User: Which surface of the target, a helix-turn-helix domain-containing protein, does this 68-residue minibinder cover?

Target: MTVSKTKTSFYRRLYVAWLIDSGTACSVPALMAATGMPRRTAQDTLAALADLDIDCNFEQDDGERHNAGRYAIRDWGAIDKGWIERNLPRIKSILEYP

Starting binder: QSEEEREELRRLYRKYPRRGMRIFERLVRLDARRLGMDEEEEARELSPLFWEALKASRLYAELEAAEQ

Predicted complex (target, then binder):
């Protein structure tokens, strides 16, 4: 009711990308723990980073077969990571994340 | 401000507005469909959020700061 879906959808993608790039939360379970978002939301948000030309890949260790790898941001596209960092408290407040 | 810095800013303006427009138009289409919104309404809501977060947006802020 108070915040548009356009705004929350956009900022969620930016915040998730930042969590990954900073090393704070680099897996679906870690994203869920850090934000409280459902698994489906975390998965959908990760898939939607490409909408912004953000190149986010899941990277595994050589020779290992498991889900213990981590996501990494390889290219921020046109997005200014510094802007996200400067506005992090506002973004978190809008999303109602801790 | 040096002429070298001004040339760099001009190059960035050309690069980011064009790429930014392509991304913005795609995002409006995808988000309008995803959210069940009209594309014009989505564009109106998204535009200020999107351009504020682009590299060009930071560049504009730095240009203004250099006025001091």
């Amino acid at each position: 009711m108070t915040v548009s879906k356009t705004k929350t959808s956009f900022y969620r993608r930016l915040y998730v990308a930042w969590l990954i790039d900073s090393g704070t939360a680099c897996s679906v379970p870690a994203l869920m723990a850090a934000t409280g978002m459902p698994r489906r939301t975390a998965q959908d948000t990760l898939a939607a980073l490409a909408d912004l030309d953000i190149d986010c890949n899941f990277e595994q260790d050589d020779g290992e077969r498991h889900n213990a790898g981590r996501y990494a941001i390889r290219d921020w596209g046109a997005i200014d990571k510094g802007w996200i960092e400067r506005n992090l408290p506002r973004i978190k407040s809008i999303l109602e994340y801790p | 401000q040096s002429e070298e810095e001004r040339e760099e800013l001009r190059r960035l303006y050309r690069k980011y507005p064009r790429r930014g427009m392509r991304i913005f138009e795609r995002l409006v289409r995808l988000d309008a469909r995803r959210l069940g919104m009209d594309e014009e309404e989505e564009a109106r809501e998204l535009s200020p959020l999107f351009w504020e977060a682009l590299k060009a947006s930071r560049l504009y802020a730095e240009l203004e700061a250099a006025e001091q």

Advisor: It covers a mostly helical surface where target F10, L52 and W83 offer hydrophobic contacts and target R13, D51, D53 and R90 offer charges. Binder helices 1 and 2 lie across it, while the start of helix 3 meets the target loop from G77 to D80. Structures and binding changes here are all computed predictions, not measurements.

User: Taking the best design so far as the parent sequence each time, is A53Y+R58Q favourable or unfavourable for binding?

Advisor: Strongly unfavourable, in the prediction. Binder A53, in helix 2, nestles against target F10 and W83. Tyrosine loses F10 and hydrogen-bonds to the target loop's backbone, while binder Q58 stays against target D80. The ring may be too bulky, though neither mutation is tested alone.

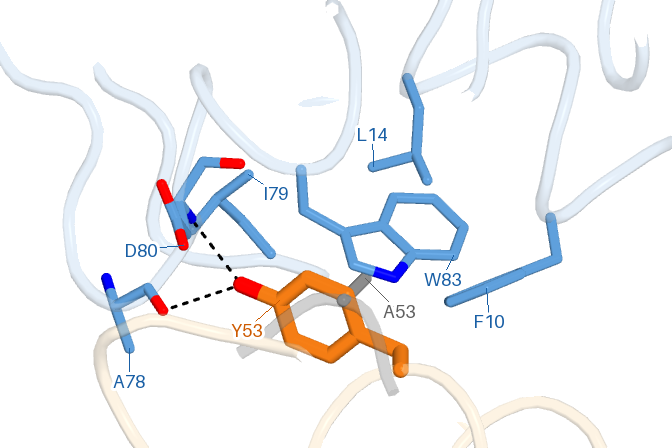
A53Y, with the old side chain gray, the new one orange, and target residues including F10, I79 and W83 blue. The close-ups each come from a single predicted structure, whose polar contacts are dashed; the text counts only contacts that most of the models share.

User: Is binding lost with L30E+E52R?

Advisor: Yes, predicted binding declines sharply, and the variant has no reliable pose. In the parent sequence, L30 touches target D51 and E52 forms a salt bridge with target R90. Both mutations would bring like charges together, a plausible cause.

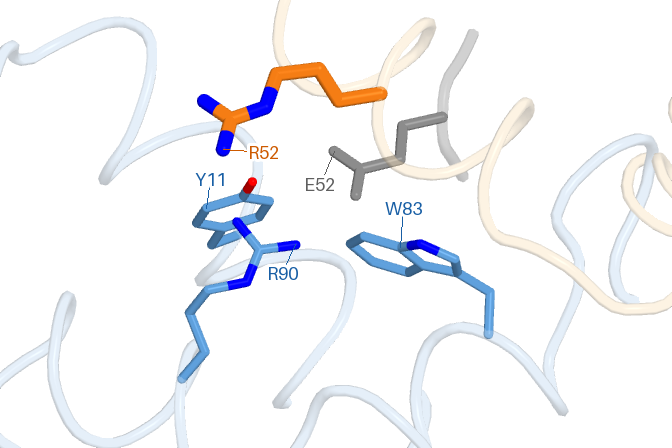
E52R, overlaid on the parent pose, with target Y11, W83 and R90.

User: Is L27Q+D31W+A53W a neutral change as far as binding goes?

Advisor: No, it's predicted to be very detrimental, leaving the binder's placement uncertain. Binder L27 normally rests on target F10 and L52, and binder D31 pairs with target R13. Lost hydrophobic contact, a lost charge pair or crowding at binder position 53 could each contribute.

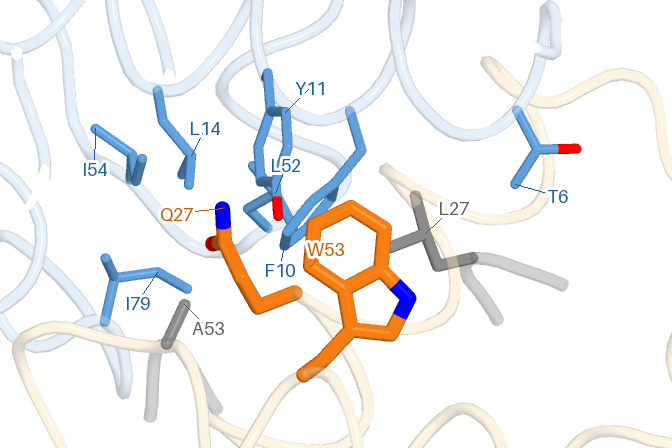
A53W and L27Q, overlaid on the parent pose, with target F10, L14 and L52.

User: Does the E45Q+E52L variant retain less predicted affinity than the parent sequence?

Advisor: Yes, far less, and no dependable complex emerges. These helix 2 glutamates reach opposite ends of the site: binder E45 hydrogen-bonds to target S4 and T6, while binder E52 engages target W83 and R90. Removing their charges probably weakens those attachments.

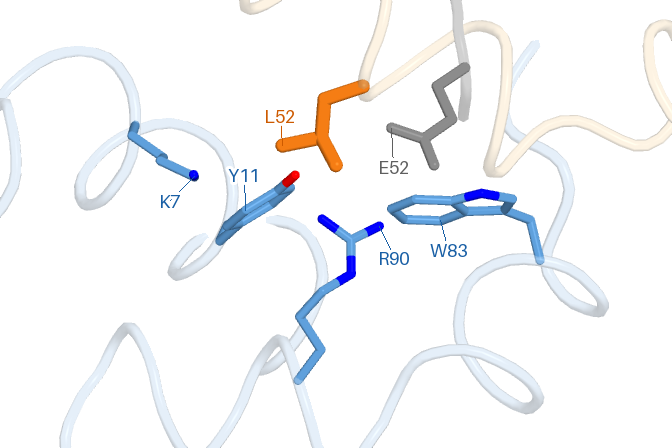
E52L, overlaid on the parent pose, with target K7, Y11, W83 and R90.

User: State whether D31E+M37L+F50D is favourable or unfavourable for binding.

Advisor: Highly unfavourable, as modelled, with no settled pose. D31E keeps its charge, and binder M37 only grazes target T6. F50D is the likeliest culprit, since it replaces an aromatic partner of target F10 with a charge that is costly to bury.

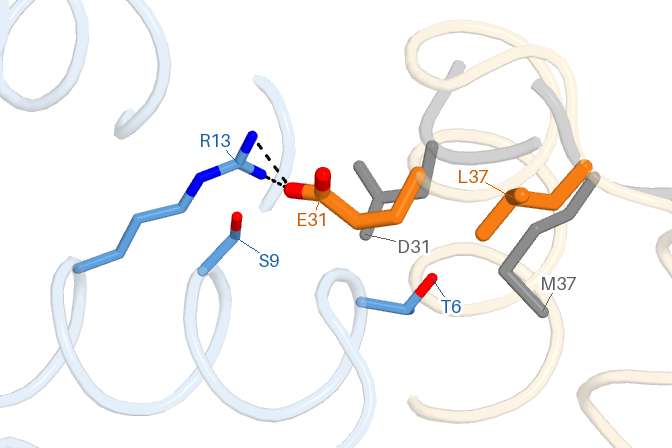
D31E and M37L with target T6, S9 and R13.

User: Is binding lost with L35F+E42L?

Advisor: No, a gain is predicted, and this becomes the parent sequence. Binder F35, in helix 1, keeps leucine's contacts with target K5 and T6 and adds target S9. Binder L42, in helix 2, gives up a hydrogen bond to target T6 but still lies against it. More nonpolar packing may suit this edge, though the mutations share the credit.

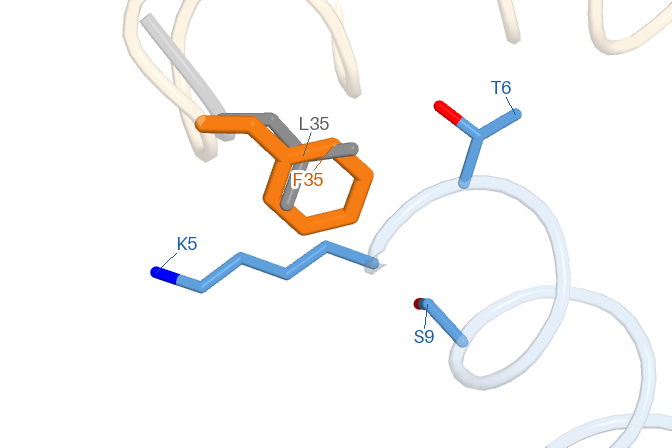
L35F with target K5, T6 and S9.

User: Is I23N+R26N neutral for binding?

Advisor: No, it's computed to be detrimental. In helix 1, binder R26 bonds to the backbone of target D51 and forms a salt bridge with target D53; the shorter asparagine does neither. Binder N23 picks up a hydrogen bond to that backbone, apparently too little compensation.

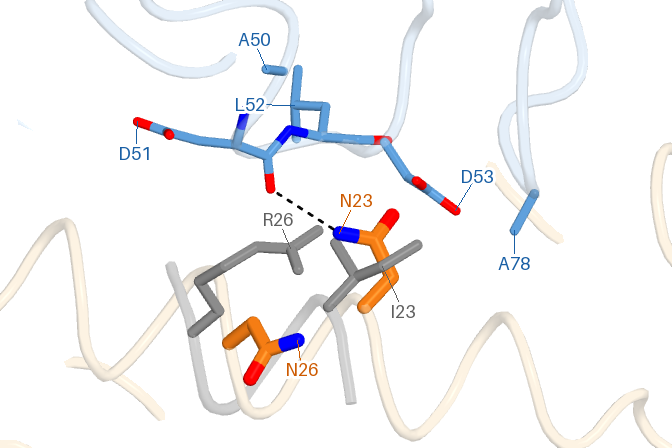
I23N and R26N with target D51, L52 and D53.

User: Does F35T+K55L retain less predicted affinity than the parent sequence?

Advisor: Yes, it retains less. Binder T35 makes no lasting contact. At the start of helix 3, binder L55 keeps the backbone bond to target A78 but loses lysine's hydrogen bond to target G77 and its packing against target A78 and I79. Either site could account for the decline.

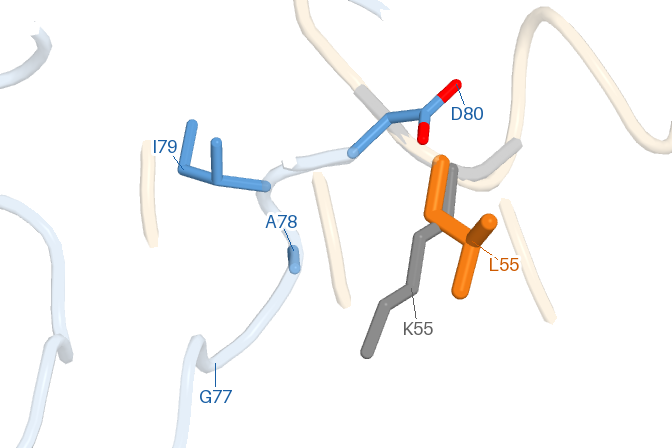
K55L with target G77, A78, I79 and D80.

User: Is F50V+A53L favourable or unfavourable?

Advisor: Very unfavourable for predicted binding, and the new contacts can't be assigned. Binder F50 and A53 both meet target F10, so shrinking one while enlarging the other probably spoils the fit around that ring.

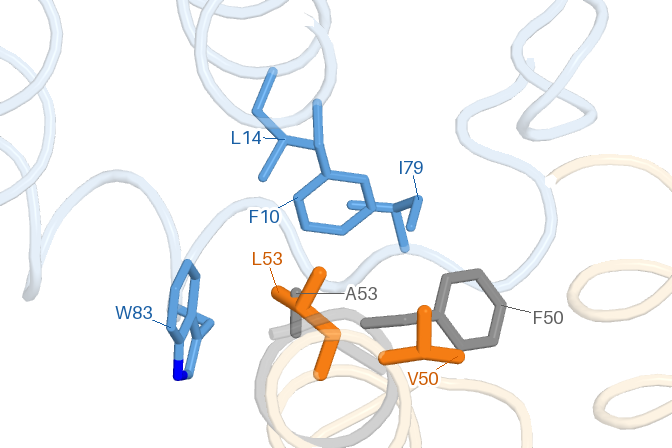
A53L and F50V with target F10, L14, I79 and W83.

User: Is binding lost with E7R+L49A+L54M?

Advisor: No, it's predicted to be preserved at about the same level, so the parent sequence stays. Binder position 7 is off the interface. Binder A49 keeps target F10 and trades target K7 for Y11, while binder M54, in a loop, touches target A78 and I79 as leucine does.

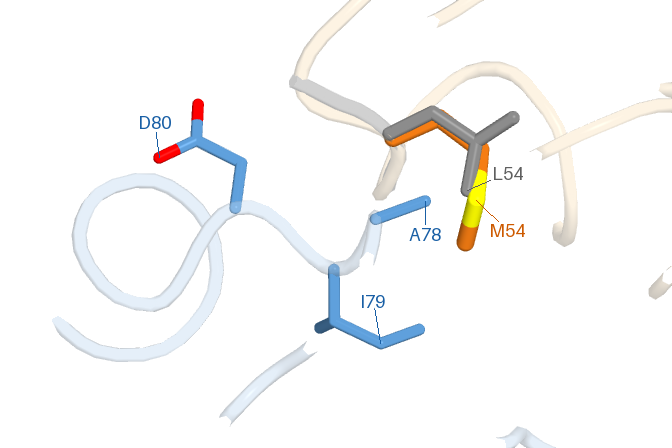
L54M with target A78, I79 and D80.

User: Is L49A+L54M+A61E a neutral change?

Advisor: No, it's severely detrimental to modelled binding, with no trustworthy pose. The first two mutations are tolerated alongside E7R, which casts suspicion on A61E in helix 3. Binder A61 has no stable target contact, so contacts don't explain the drop.

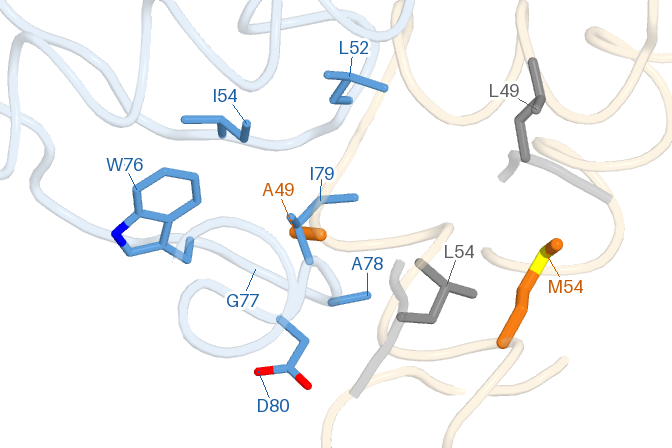
L49A and L54M, overlaid on the parent pose, with target L52, A78 and I79.

User: Does F35Y+E52F retain less computed affinity than the parent sequence?

Advisor: Yes, less. Binder Y35 gains a hydrogen bond to target S9 but leaves target T6. Binder F52 still lies against target W83, yet loses the side-chain hydrogen bond to it and the salt bridge with target R90. Those losses seem to outweigh the new bond.

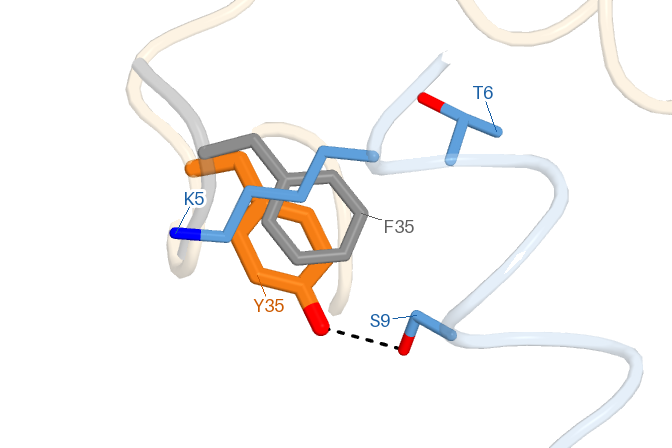
F35Y with target K5, T6 and S9.

User: State whether F35G+L42F+E52R is favourable or unfavourable.

Advisor: Strongly unfavourable by prediction, and the docking is unresolved. Glycine removes the ring beside target K5 and may loosen helix 1, phenylalanine adds bulk near target T6, and arginine again risks repelling target R90.

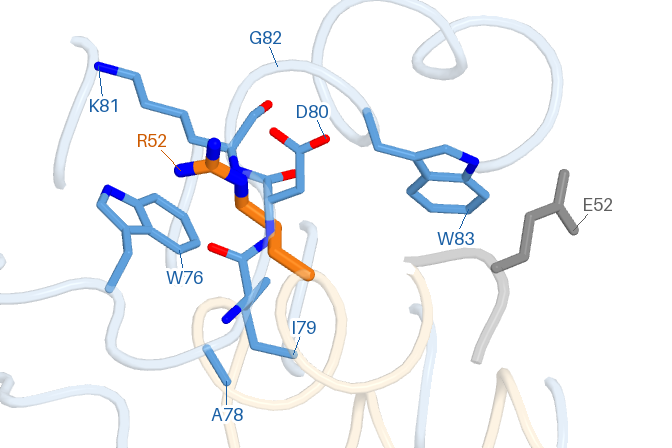
E52R, overlaid on the parent pose, with target I79, D80 and W83.

User: Is binding lost with P17R+L49A+L54M?

Advisor: No, a large gain is predicted, and all three mutations enter the parent sequence. Binder A49 again meets target F10 and Y11, and binder M54 meets target A78 and I79. That pair brings no gain with E7R, which points toward P17R, although binder position 17 makes no persistent contact before or after. Replacing proline may steady helix 1, but the contacts don't show why.

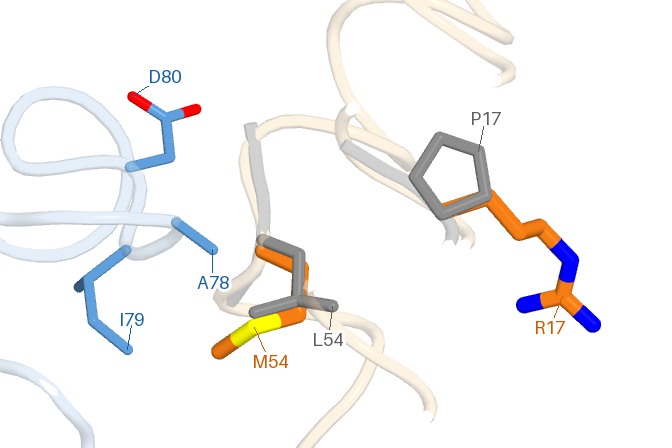
L54M and P17R with target A78, I79 and D80.

User: Is F35L+L46F neutral for binding?

Advisor: No, it's expected to be highly detrimental, with no clear binding position. Leucine at binder position 35 docks in the starting design, so L46F is more suspect. Binder L46 sits against target T6 and F10, where a ring may not fit.

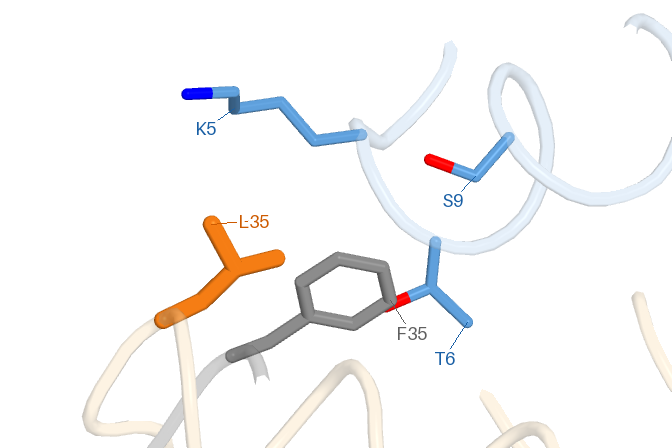
F35L with target K5, T6 and S9.

User: Does R17S+M54I+K55P retain less predicted affinity than the parent sequence?

Advisor: Yes, much less. Binder S17 stays off the interface and binder I54 keeps methionine's partners. Binder P55 loses the hydrogen bonds to target G77 and A78. Proline has no backbone NH to donate, making it the probable cause.

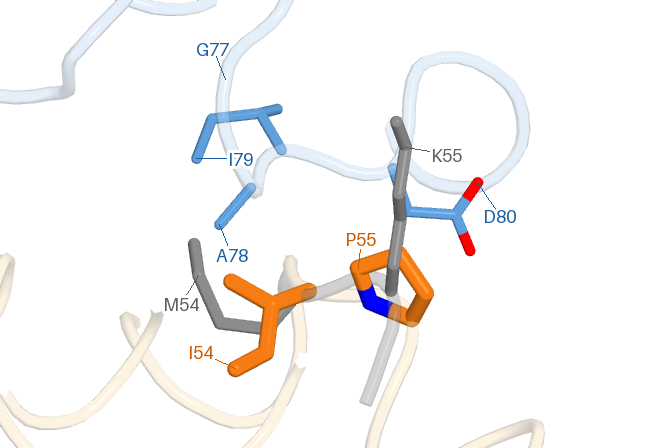
K55P and M54I with target G77, A78, I79 and D80.

User: Is R19L+M54Y favourable or unfavourable?

Advisor: Very unfavourable for computed binding. Binder position 19, in helix 1, loses target G77, and binder Y54 keeps target A78 but not I79. Nearby, binder E52 loses its backbone bond to target W83 and binder A53 leaves target F10, suggesting that tyrosine displaces the end of helix 2.

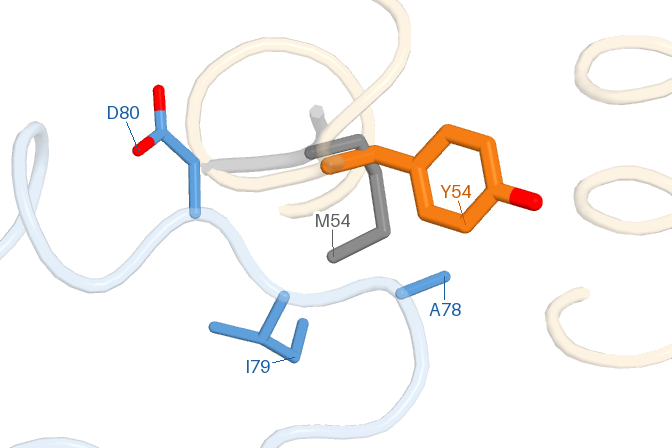
M54Y with target A78, I79 and D80.

User: Is binding lost with R19H+F35A?

Advisor: No, it's roughly preserved in the prediction, and the parent sequence is unchanged. Binder A35 gives up target K5, T6 and S9, while binder H19 adds a hydrogen bond to target D53 and contact with target A78. The effects may cancel, or the phenylalanine may matter little.

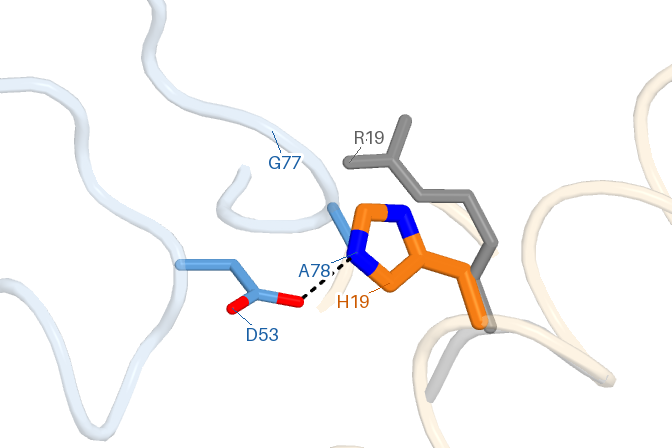
R19H with target D53, G77 and A78.

User: Is R26N+M37L+F50S a neutral change?

Advisor: No, it's predicted to be very detrimental, without a credible pose. Binder M37 is peripheral, so the likelier causes are removing binder R26's salt bridge with target D53 and binder F50's ring from target F10.

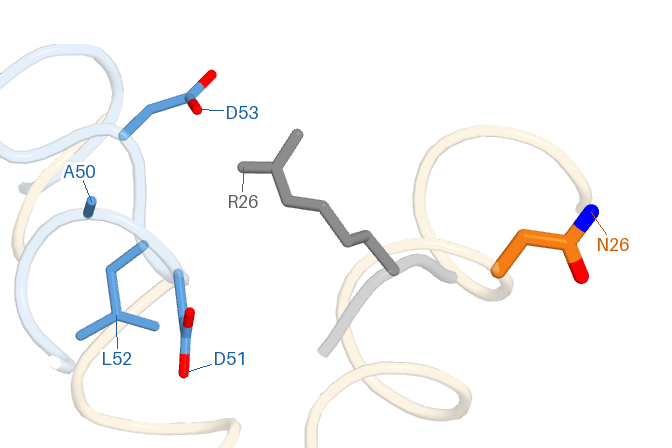
R26N, overlaid on the parent pose, with target D51, L52 and D53.

User: Which design comes out best overall?

Advisor: The one carrying P17R+L35F+E42L+L49A+L54M, which has a confidently modelled interface and is predicted to bind far better than the start.

Final binder: QSEEEREELRRLYRKYRRRGMRIFERLVRLDARRFGMDEEELARELSPAFWEAMKASRLYAELEAAEQ

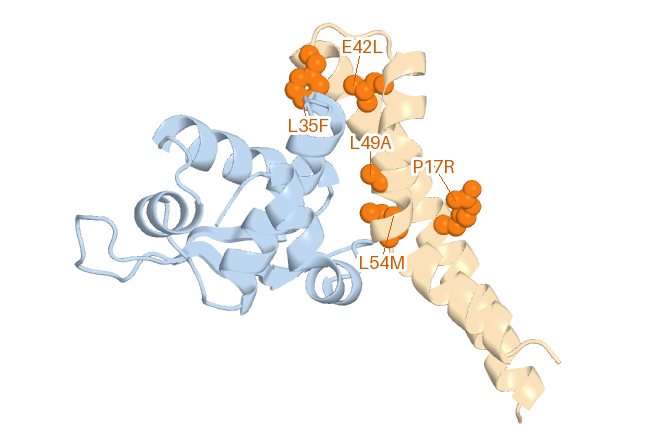
The final complex, with the target pale blue, the binder pale orange and side chains that differ from the start as orange spheres.

User: What does this target want from a binder?

Advisor: The predictions favour a close hydrophobic fit around target F10, supplied by binder L27, L46 and F50, with small alanines at 49 and 53. Around it they favour complementary charges: binder R26 with target D53, binder D31 with target R13, and binder E52 with target R90.

Along the target loop, they favour a flexible nonpolar side chain at binder position 54 and lysine at 55, with its backbone free to bond to target A78. Near target T6, binder F35 and L42 do well together, though the ring is dispensable alongside R19H. Away from the contacts, arginine appears preferable to proline at binder position 17.

They argue against bulk at binder position 53, rings at 46 or 54, small or polar residues at 50, proline at 55, and losing the charge at 26 or 52. Because every variant combines mutations, these preferences for single positions remain inferences.